Side-chain swaps in a nanobody against a SET domain-containing protein

The target was a SET domain-containing protein: MIEDIEVKDAKGKGKGVFAKRSFRKGEFIFRYKTGKVVTREGIRKLTKWESNHLDELDGDKFEVQPEPACFVNHSCDPNAIMKGRSYFSLKPVRKGEEITVDYRSKGILKNRWECRCGSKNCKGYVISDFFSLPEKTQKLYLPYTLKVIKREYKRRHAGN

Starting nanobody, numbered sequentially along the chain: QVQLVESGGGLVQAGGSLRLSCAASGSLSPVYTMGWYRQAPGKQRELVATIDFNDDTKYADSVKGRFTISRDNAKNTVYLQMNSLKPEDTAVYYCRHTEYYKRLRSSYWGQGTQVTVSS

The two are predicted to dock like this:
Amino acid sequence: MIEDIEVKDAKGKGKGVFAKRSFRKGEFIFRYKTGKVVTREGIRKLTKWESNHLDELDGDKFEVQPEPACFVNHSCDPNAIMKGRSYFSLKPVRKGEEITVDYRSKGILKNRWECRCGSKNCKGYVISDFFSLPEKTQKLYLPYTLKVIKREYKRRHAGN
Amino acid sequence: QVQLVESGGGLVQAGGSLRLSCAASGSLSPVYTMGWYRQAPGKQRELVATIDFNDDTKYADSVKGRFTISRDNAKNTVYLQMNSLKPEDTAVYYCRHTEYYKRLRSSYWGQGTQVTVSS
Repeated sequence: MIEDIEVKDAKGKGKGVFAKRSFRKGEFIFRYKTGKVVTREGIRKLTKWESNHLDELDGDKFEVQPEPACFVNHSCDPNAIMKGRSYFSLKPVRKGEEITVDYRSKGILKNRWECRCGSKNCKGYVISDFFSLPEKTQKLYLPYTLKVIKREYKRRHAGN
Repeated sequence: QVQLVESGGGLVQAGGSLRLSCAASGSLSPVYTMGWYRQAPGKQRELVATIDFNDDTKYADSVKGRFTISRDNAKNTVYLQMNSLKPEDTAVYYCRHTEYYKRLRSSYWGQGTQVTVSS
């Protein structure tokens, strides 16, 4: 059980993860235990629930995230970020505030997805591609993201 | 993106049959639901049938036992076999493809195909 967060209904959005106390910028929030890991081909054998709660890993693998991580919602203006199986704040988080991440921070699929996160900078959609993000945002997320993304970033910036 | 091409609509006598096809092209997620919706003049678009990536199906009560949804994995194509057609089945039929990514989704619609059932 993780003491500083709780899972609650996020009106009209299903469940979300909410802060039970305030967090300072850069503070550790929580870590979850390893879920089921599957290959891309193994996705076809998952239940519908499992397939809707996947997270990207290096090596073209995916993790069925356990509670509470499976309920962390996307925001185009997030207050947190994943590194491995740990969540860290990107900016101060107040008690009772929803904890959100930018799914694009690990985005490698390049598909277009509807987005109704409500952030001022939201365009109503996101592209699950790290490199579709503004350069400043790419730099901000880079220390936290997948090794495959870090390698590609370095390749794109070689000789610059 | 996903593009959808529908076919198989037309005019048919009551009691007859039609088979609708919907071919999906483009980048396809392994996690998806495809299906058919219909809209009669002056009515809201309503669900007819769906099939998801692991072959679970759903049907509207009004079509159960008469319509069958199926999928050809190799062709990325979904079919709606419509038997024992009634004048009440007259509508524009739309194919829909919904893909899922964590707690996000993306939906795509076809242009629609007309089904007209005469008495």

Every structure and every effect on binding described here was predicted by computation, not measured.

The first mutant carried K102N and R105N in CDR3. K102 had formed salt bridges with target D55 and E56, and R105 a backbone hydrogen bond with target E114. Predicted binding was reduced. The complex could not be modelled reliably, but losing positive charge beside acidic residues was a plausible cause.

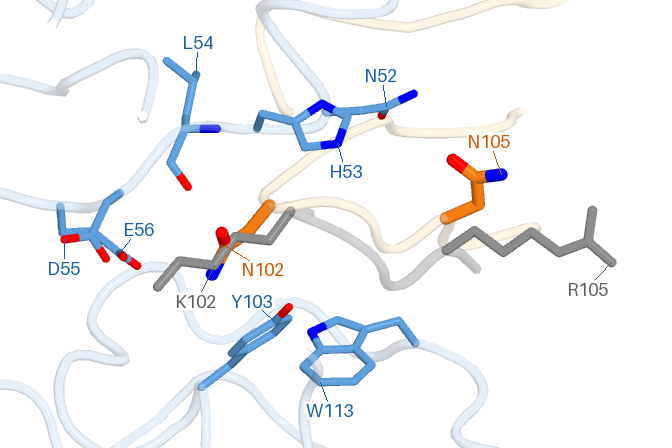
K102N and R105N with target D55, E56 and W113; old side chains are gray, new ones orange and target residues blue. The close-ups each come from a single predicted structure, whose polar contacts are dashed; the discussion ignores those that don't recur across predictions.

With the starting design still the reference, R105Y was paired with S107Y, whose serine had only grazed target E114. Predicted binding was essentially unchanged. Y107 stayed peripheral and Y105 kept the backbone bond, which needs no particular side chain.

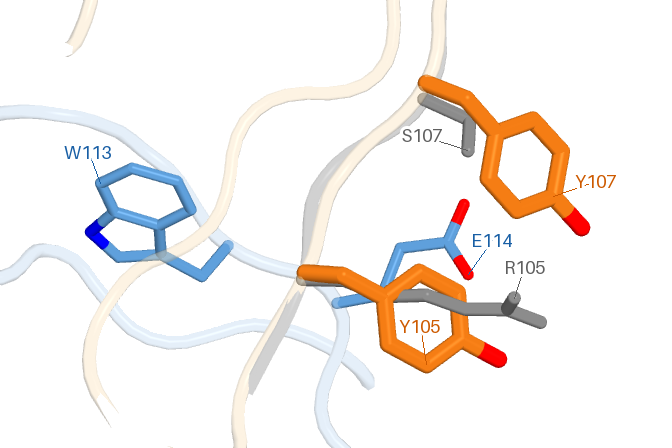
R105Y and S107Y with target W113 and E114.

Next came Y100H, R103D and S106P. Y100 had rested on target N52 and S106 on target W113, while R103 had hydrogen-bonded to target N73 and the K15 backbone. The swaps reduced predicted binding and gave no dependable pose. Charge reversal or proline's backbone constraint could have been responsible.

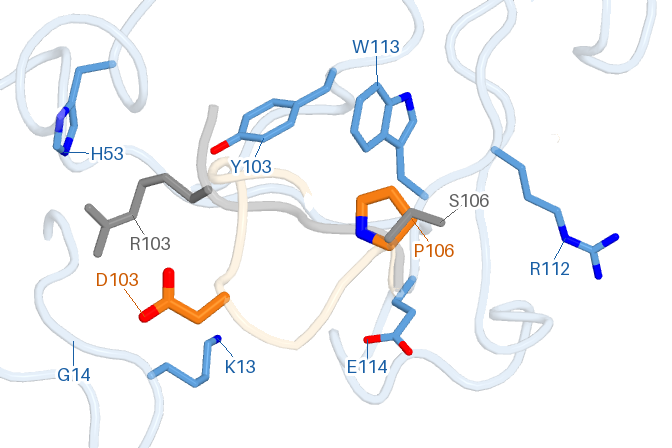
R103D and S106P laid onto the earlier pose, with target K13, H53 and W113.

K102G and R103Y replaced the lysine facing target D55 and E56 and the arginine reaching target N73. Predicted binding fell, and the binder's placement was uncertain. Removing both neighbouring positive charges probably cost the loop its polar anchors.

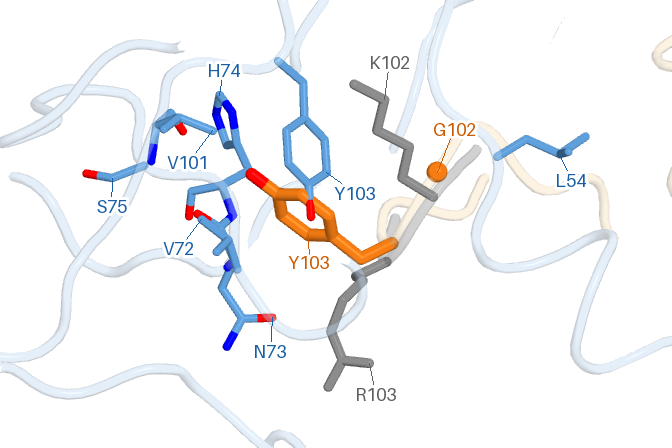
K102G and R103Y laid onto the earlier pose, with target L54, N73 and Y103.

K102A shortened the same salt-bridging lysine, while S106T added a methyl beside target W113. This mutant showed reduced predicted binding and no trustworthy pose. Every replacement of K102 had now fared poorly, implicating the lysine, although none was tested alone.

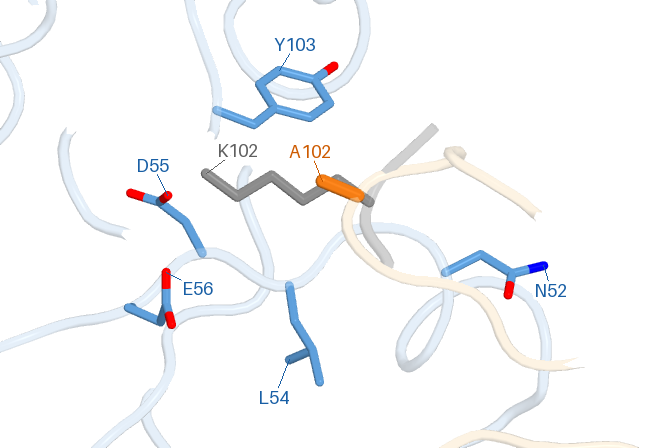
K102A with target L54, D55 and E56.

F53Q in CDR2 accompanied Y101F in CDR3. F53 had lain against target S51, and Y101 had hydrogen-bonded to target E56 and the Y103 backbone. Predicted binding held about level. Q53 hydrogen-bonded to target S51, and F101 still packed against target E56, L109 and W113. The tyrosine hydroxyl seemed dispensable, though new contacts elsewhere may have compensated.

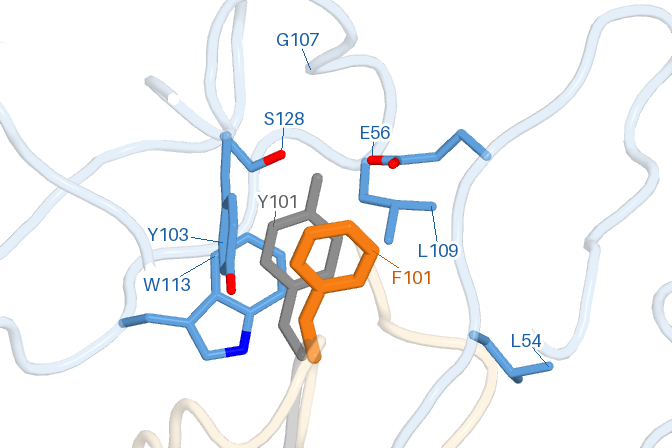
Y101F with target E56, L109 and W113.

The next swaps were N54Q in CDR2 and R103K. N54 had hydrogen-bonded to the target L46 backbone, and R103 had contacted target K15, F71 and N73. Predicted binding improved, making this mutant the reference. Q54 kept its bond and added others to target K48 and the R44 backbone, while binder D56 gained a salt bridge to that K48. K103 preserved the arginine's hydrogen bonds. Glutamine's longer reach may have helped, but the swaps were not separated.

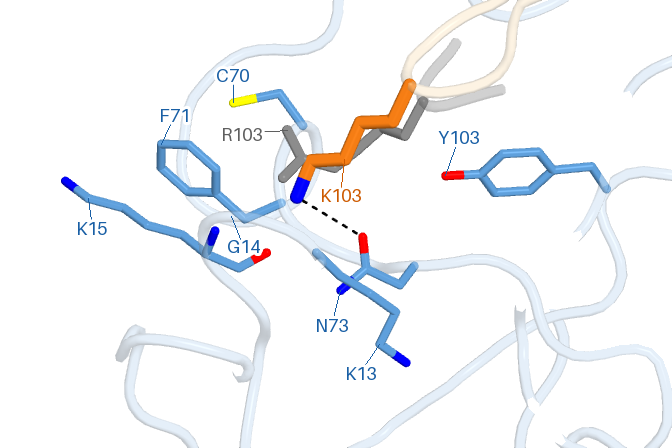
R103K with target K15, F71 and N73.

Y100F, Y101F and S107T followed. Y101 had hydrogen-bonded to target E56 and packed against target Y103 and W113; the other two residues scarcely met the target. The result was improved predicted binding, and all three were kept. F101 nestled among target L54, D55, E56, F62, L109 and W113, while F100 and T107 remained marginal. A nonpolar ring plausibly suited this partly hydrophobic site, although Y101F had brought no net gain in its earlier pairing.

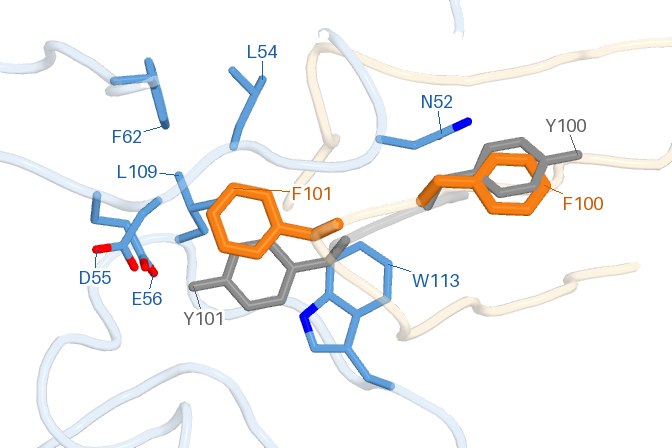
Y100F and Y101F with target N52, F62, L109 and W113.

F53E was combined with T107Y. F53 had by now covered target I43, R44 and S51, whereas T107 had merely brushed target E114. Predicted binding dropped sharply. E53 formed a salt bridge with target K48 and Y107 leaned on target E114, but the packing at 53 was gone. Since tyrosine at 107 had been tolerated before, trading a ring for a charge at 53 was the likelier cause.

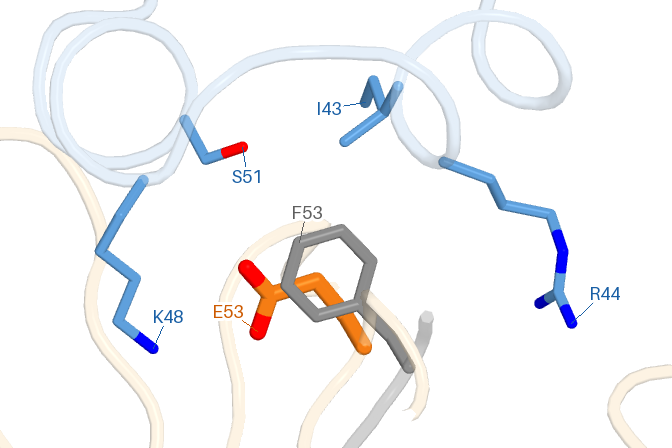
F53E with target I43, R44, K48 and S51.

S29F in CDR1 came with S106G. S29 had hardly reached target N111 and W113; S106 had touched that tryptophan and hydrogen-bonded to the target R112 backbone. The pair improved predicted binding and entered the reference. F29 packed against target F62, L109 and W113, G106 made little contact, and binder T107 gained a hydrogen bond to target E114. Fuller coverage of the hydrophobic patch probably contributed.

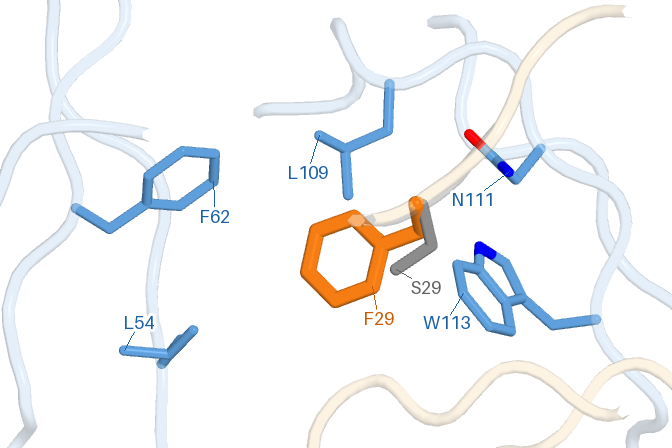
S29F with target F62, L109 and W113.

E99Y and K103Y put tyrosines into CDR3. E99 had hydrogen-bonded to target N111 and touched W113, and K103 had bonded to target K15 and N73. Predicted binding was greatly reduced. The pose shifted, leaving Y99 without a stable contact and binder Y103 against target D55 and Y103. The bulky rings apparently could not fit the original arrangement.

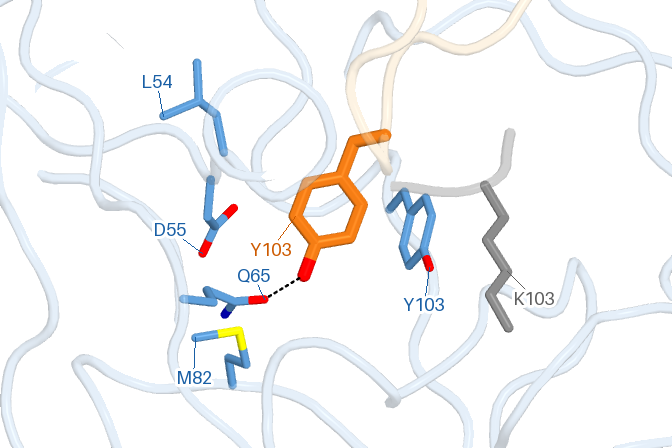
K103Y, the old binder laid onto the new pose, with target D55 and Y103.

D56N and L104I altered a CDR2 aspartate paired with target K48 and a CDR3 leucine lying on target Y103 and W113. A large reduction in predicted binding followed. N56 made no lasting contact, while I104 kept the leucine's partners. The lost salt bridge was a likely cause, though isoleucine's branching near the backbone may also have disturbed the fit.

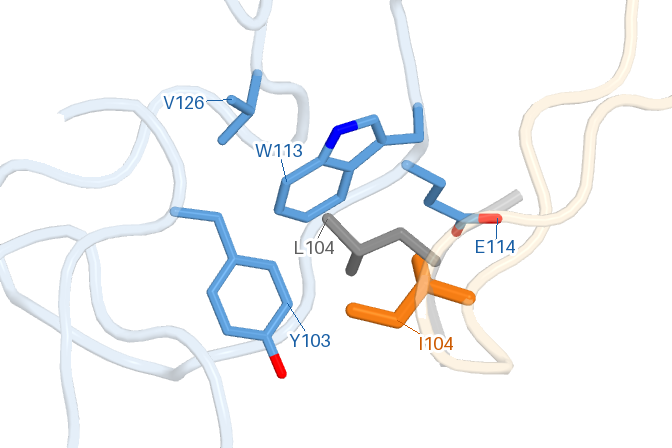
L104I with target Y103, W113 and V126.

Another mutant carried Q54H and G106R. Q54 had hydrogen-bonded to the target backbone at R44 and L46 and touched K48; G106 had skimmed target R112 to E114. Predicted binding fell steeply. H54 kept the backbone bonds and R106 added packing on target N111 to W113, so these contacts did not explain the result. Losses at binder S27, F53 and T107 suggested a wider disturbance.

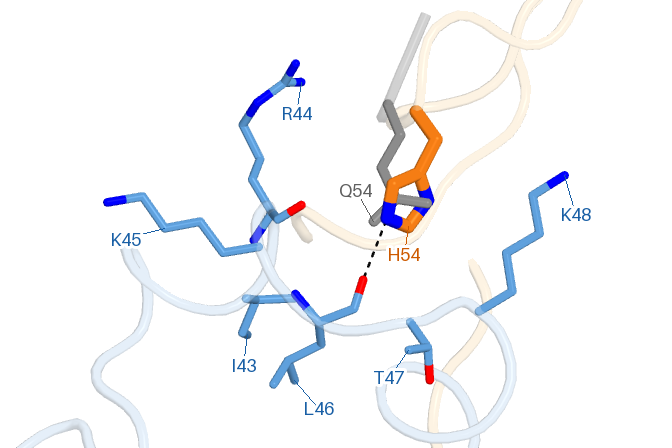
Q54H with target R44, L46, T47 and K48.

D52Y in CDR2 was tried with K103Y. D52 had formed a salt bridge with target K48, and K103 hydrogen bonds with target K15 and N73. Predicted binding was much reduced, with no reliable structure to inspect. Tyrosine at 103 had accompanied a loss each time, though removing the aspartate could also have mattered.

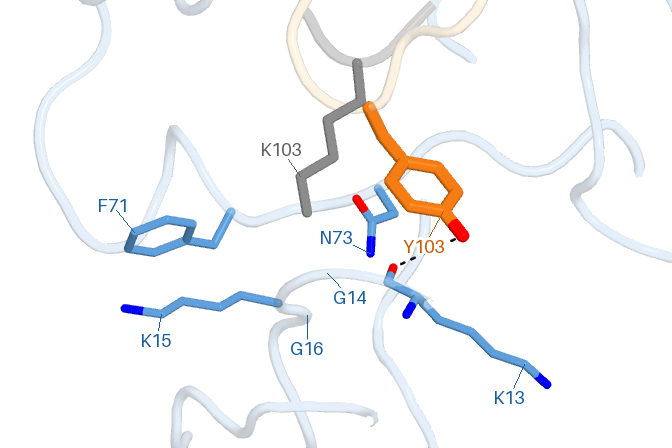
K103Y with target K15, F71 and N73.

S27Y in CDR1 was paired with E99A. Both old residues had hydrogen-bonded to target N111, S27 through its backbone. Predicted binding improved, and the mutant became the reference. Y27 retained the backbone bond and added packing on target K110, while A99 still touched target W113. A ring lying against the lysine's hydrocarbon stem may have helped, as may a smaller residue at 99.

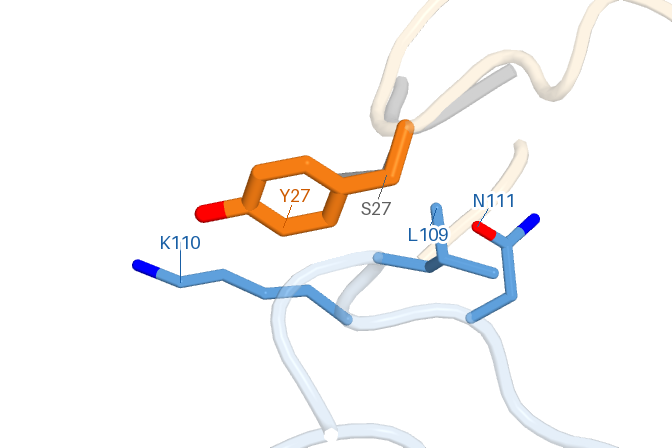
S27Y with target L109, K110 and N111.

Y27F and F29R changed the tyrosine on target K110 and the phenylalanine on target F62, L109 and W113. Together they strongly reduced predicted binding, and no convincing pose emerged. Placing a charge in the hydrophobic patch seemed more damaging than deleting a hydroxyl.

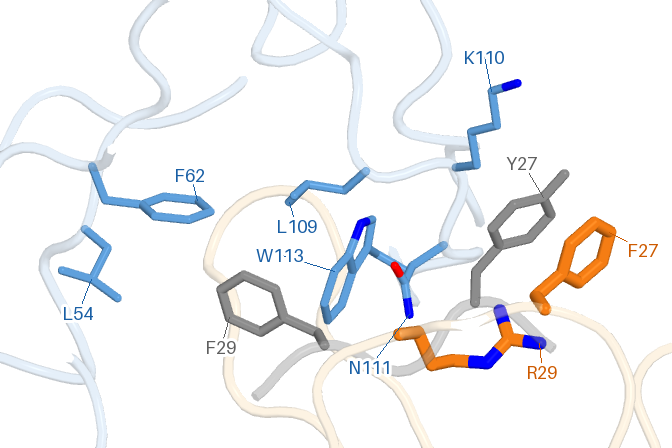
Y27F and F29R laid onto the earlier pose, with target F62, K110 and W113.

Y27M and F29L exchanged those same rings for nonaromatic, hydrophobic side chains. Predicted binding ended far below the reference. M27 touched target L109 instead of K110, and L29 kept target L109 and W113 but missed F62. Hydrophobicity alone appeared insufficient, with ring size or shape mattering at one or both positions.

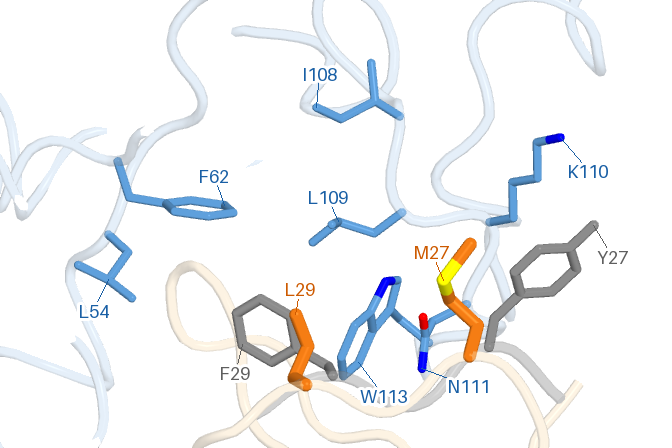
Y27M and F29L with target F62, L109, K110 and W113.

The best design carried S27Y, S29F, N54Q, E99A, Y100F, Y101F, R103K, S106G and S107T. Its predicted binding was greatly improved over the start, and its interface was modelled with confidence.

Final sequence: QVQLVESGGGLVQAGGSLRLSCAASGYLFPVYTMGWYRQAPGKQRELVATIDFQDDTKYADSVKGRFTISRDNAKNTVYLQMNSLKPEDTAVYYCRHTAFFKKLRGTYWGQGTQVTVSS

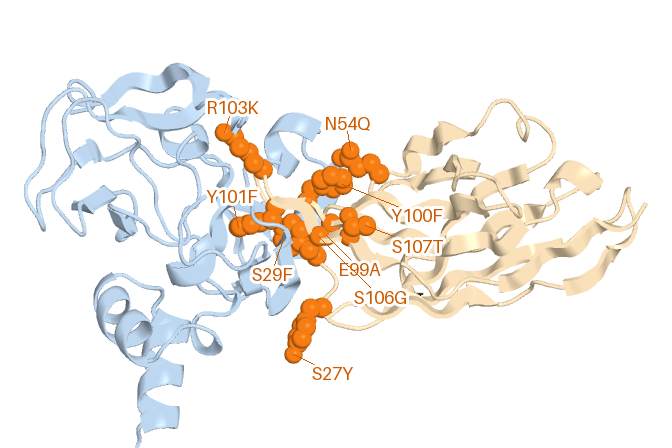
The final complex, target pale blue and binder pale orange, with side chains that differ from the start as orange spheres.

The predictions favored covering the target's hydrophobic surface at F62, Y103, L109 and W113 with binder F29, F101 and L104, supported by Y27 against target K110. Around target I43 to S51, they favored a ring at binder 53, glutamine at 54 to reach the backbone, and aspartates at 52, 55 and 56 facing target R44 and K48. In CDR3 they favored lysine at 102 beside target D55, a positive hydrogen-bond donor at 103 for target K15 and N73, and small residues at 99 and 106. Binder 105 worked mainly through its backbone.

Because swaps always came in groups, these preferences remained inferences. The predictions argued against removing the binder's charges at 52, 56, 102 or 103, adding charge at 29 or 53, giving up the CDR1 rings, and placing bulky residues at 99 or 106.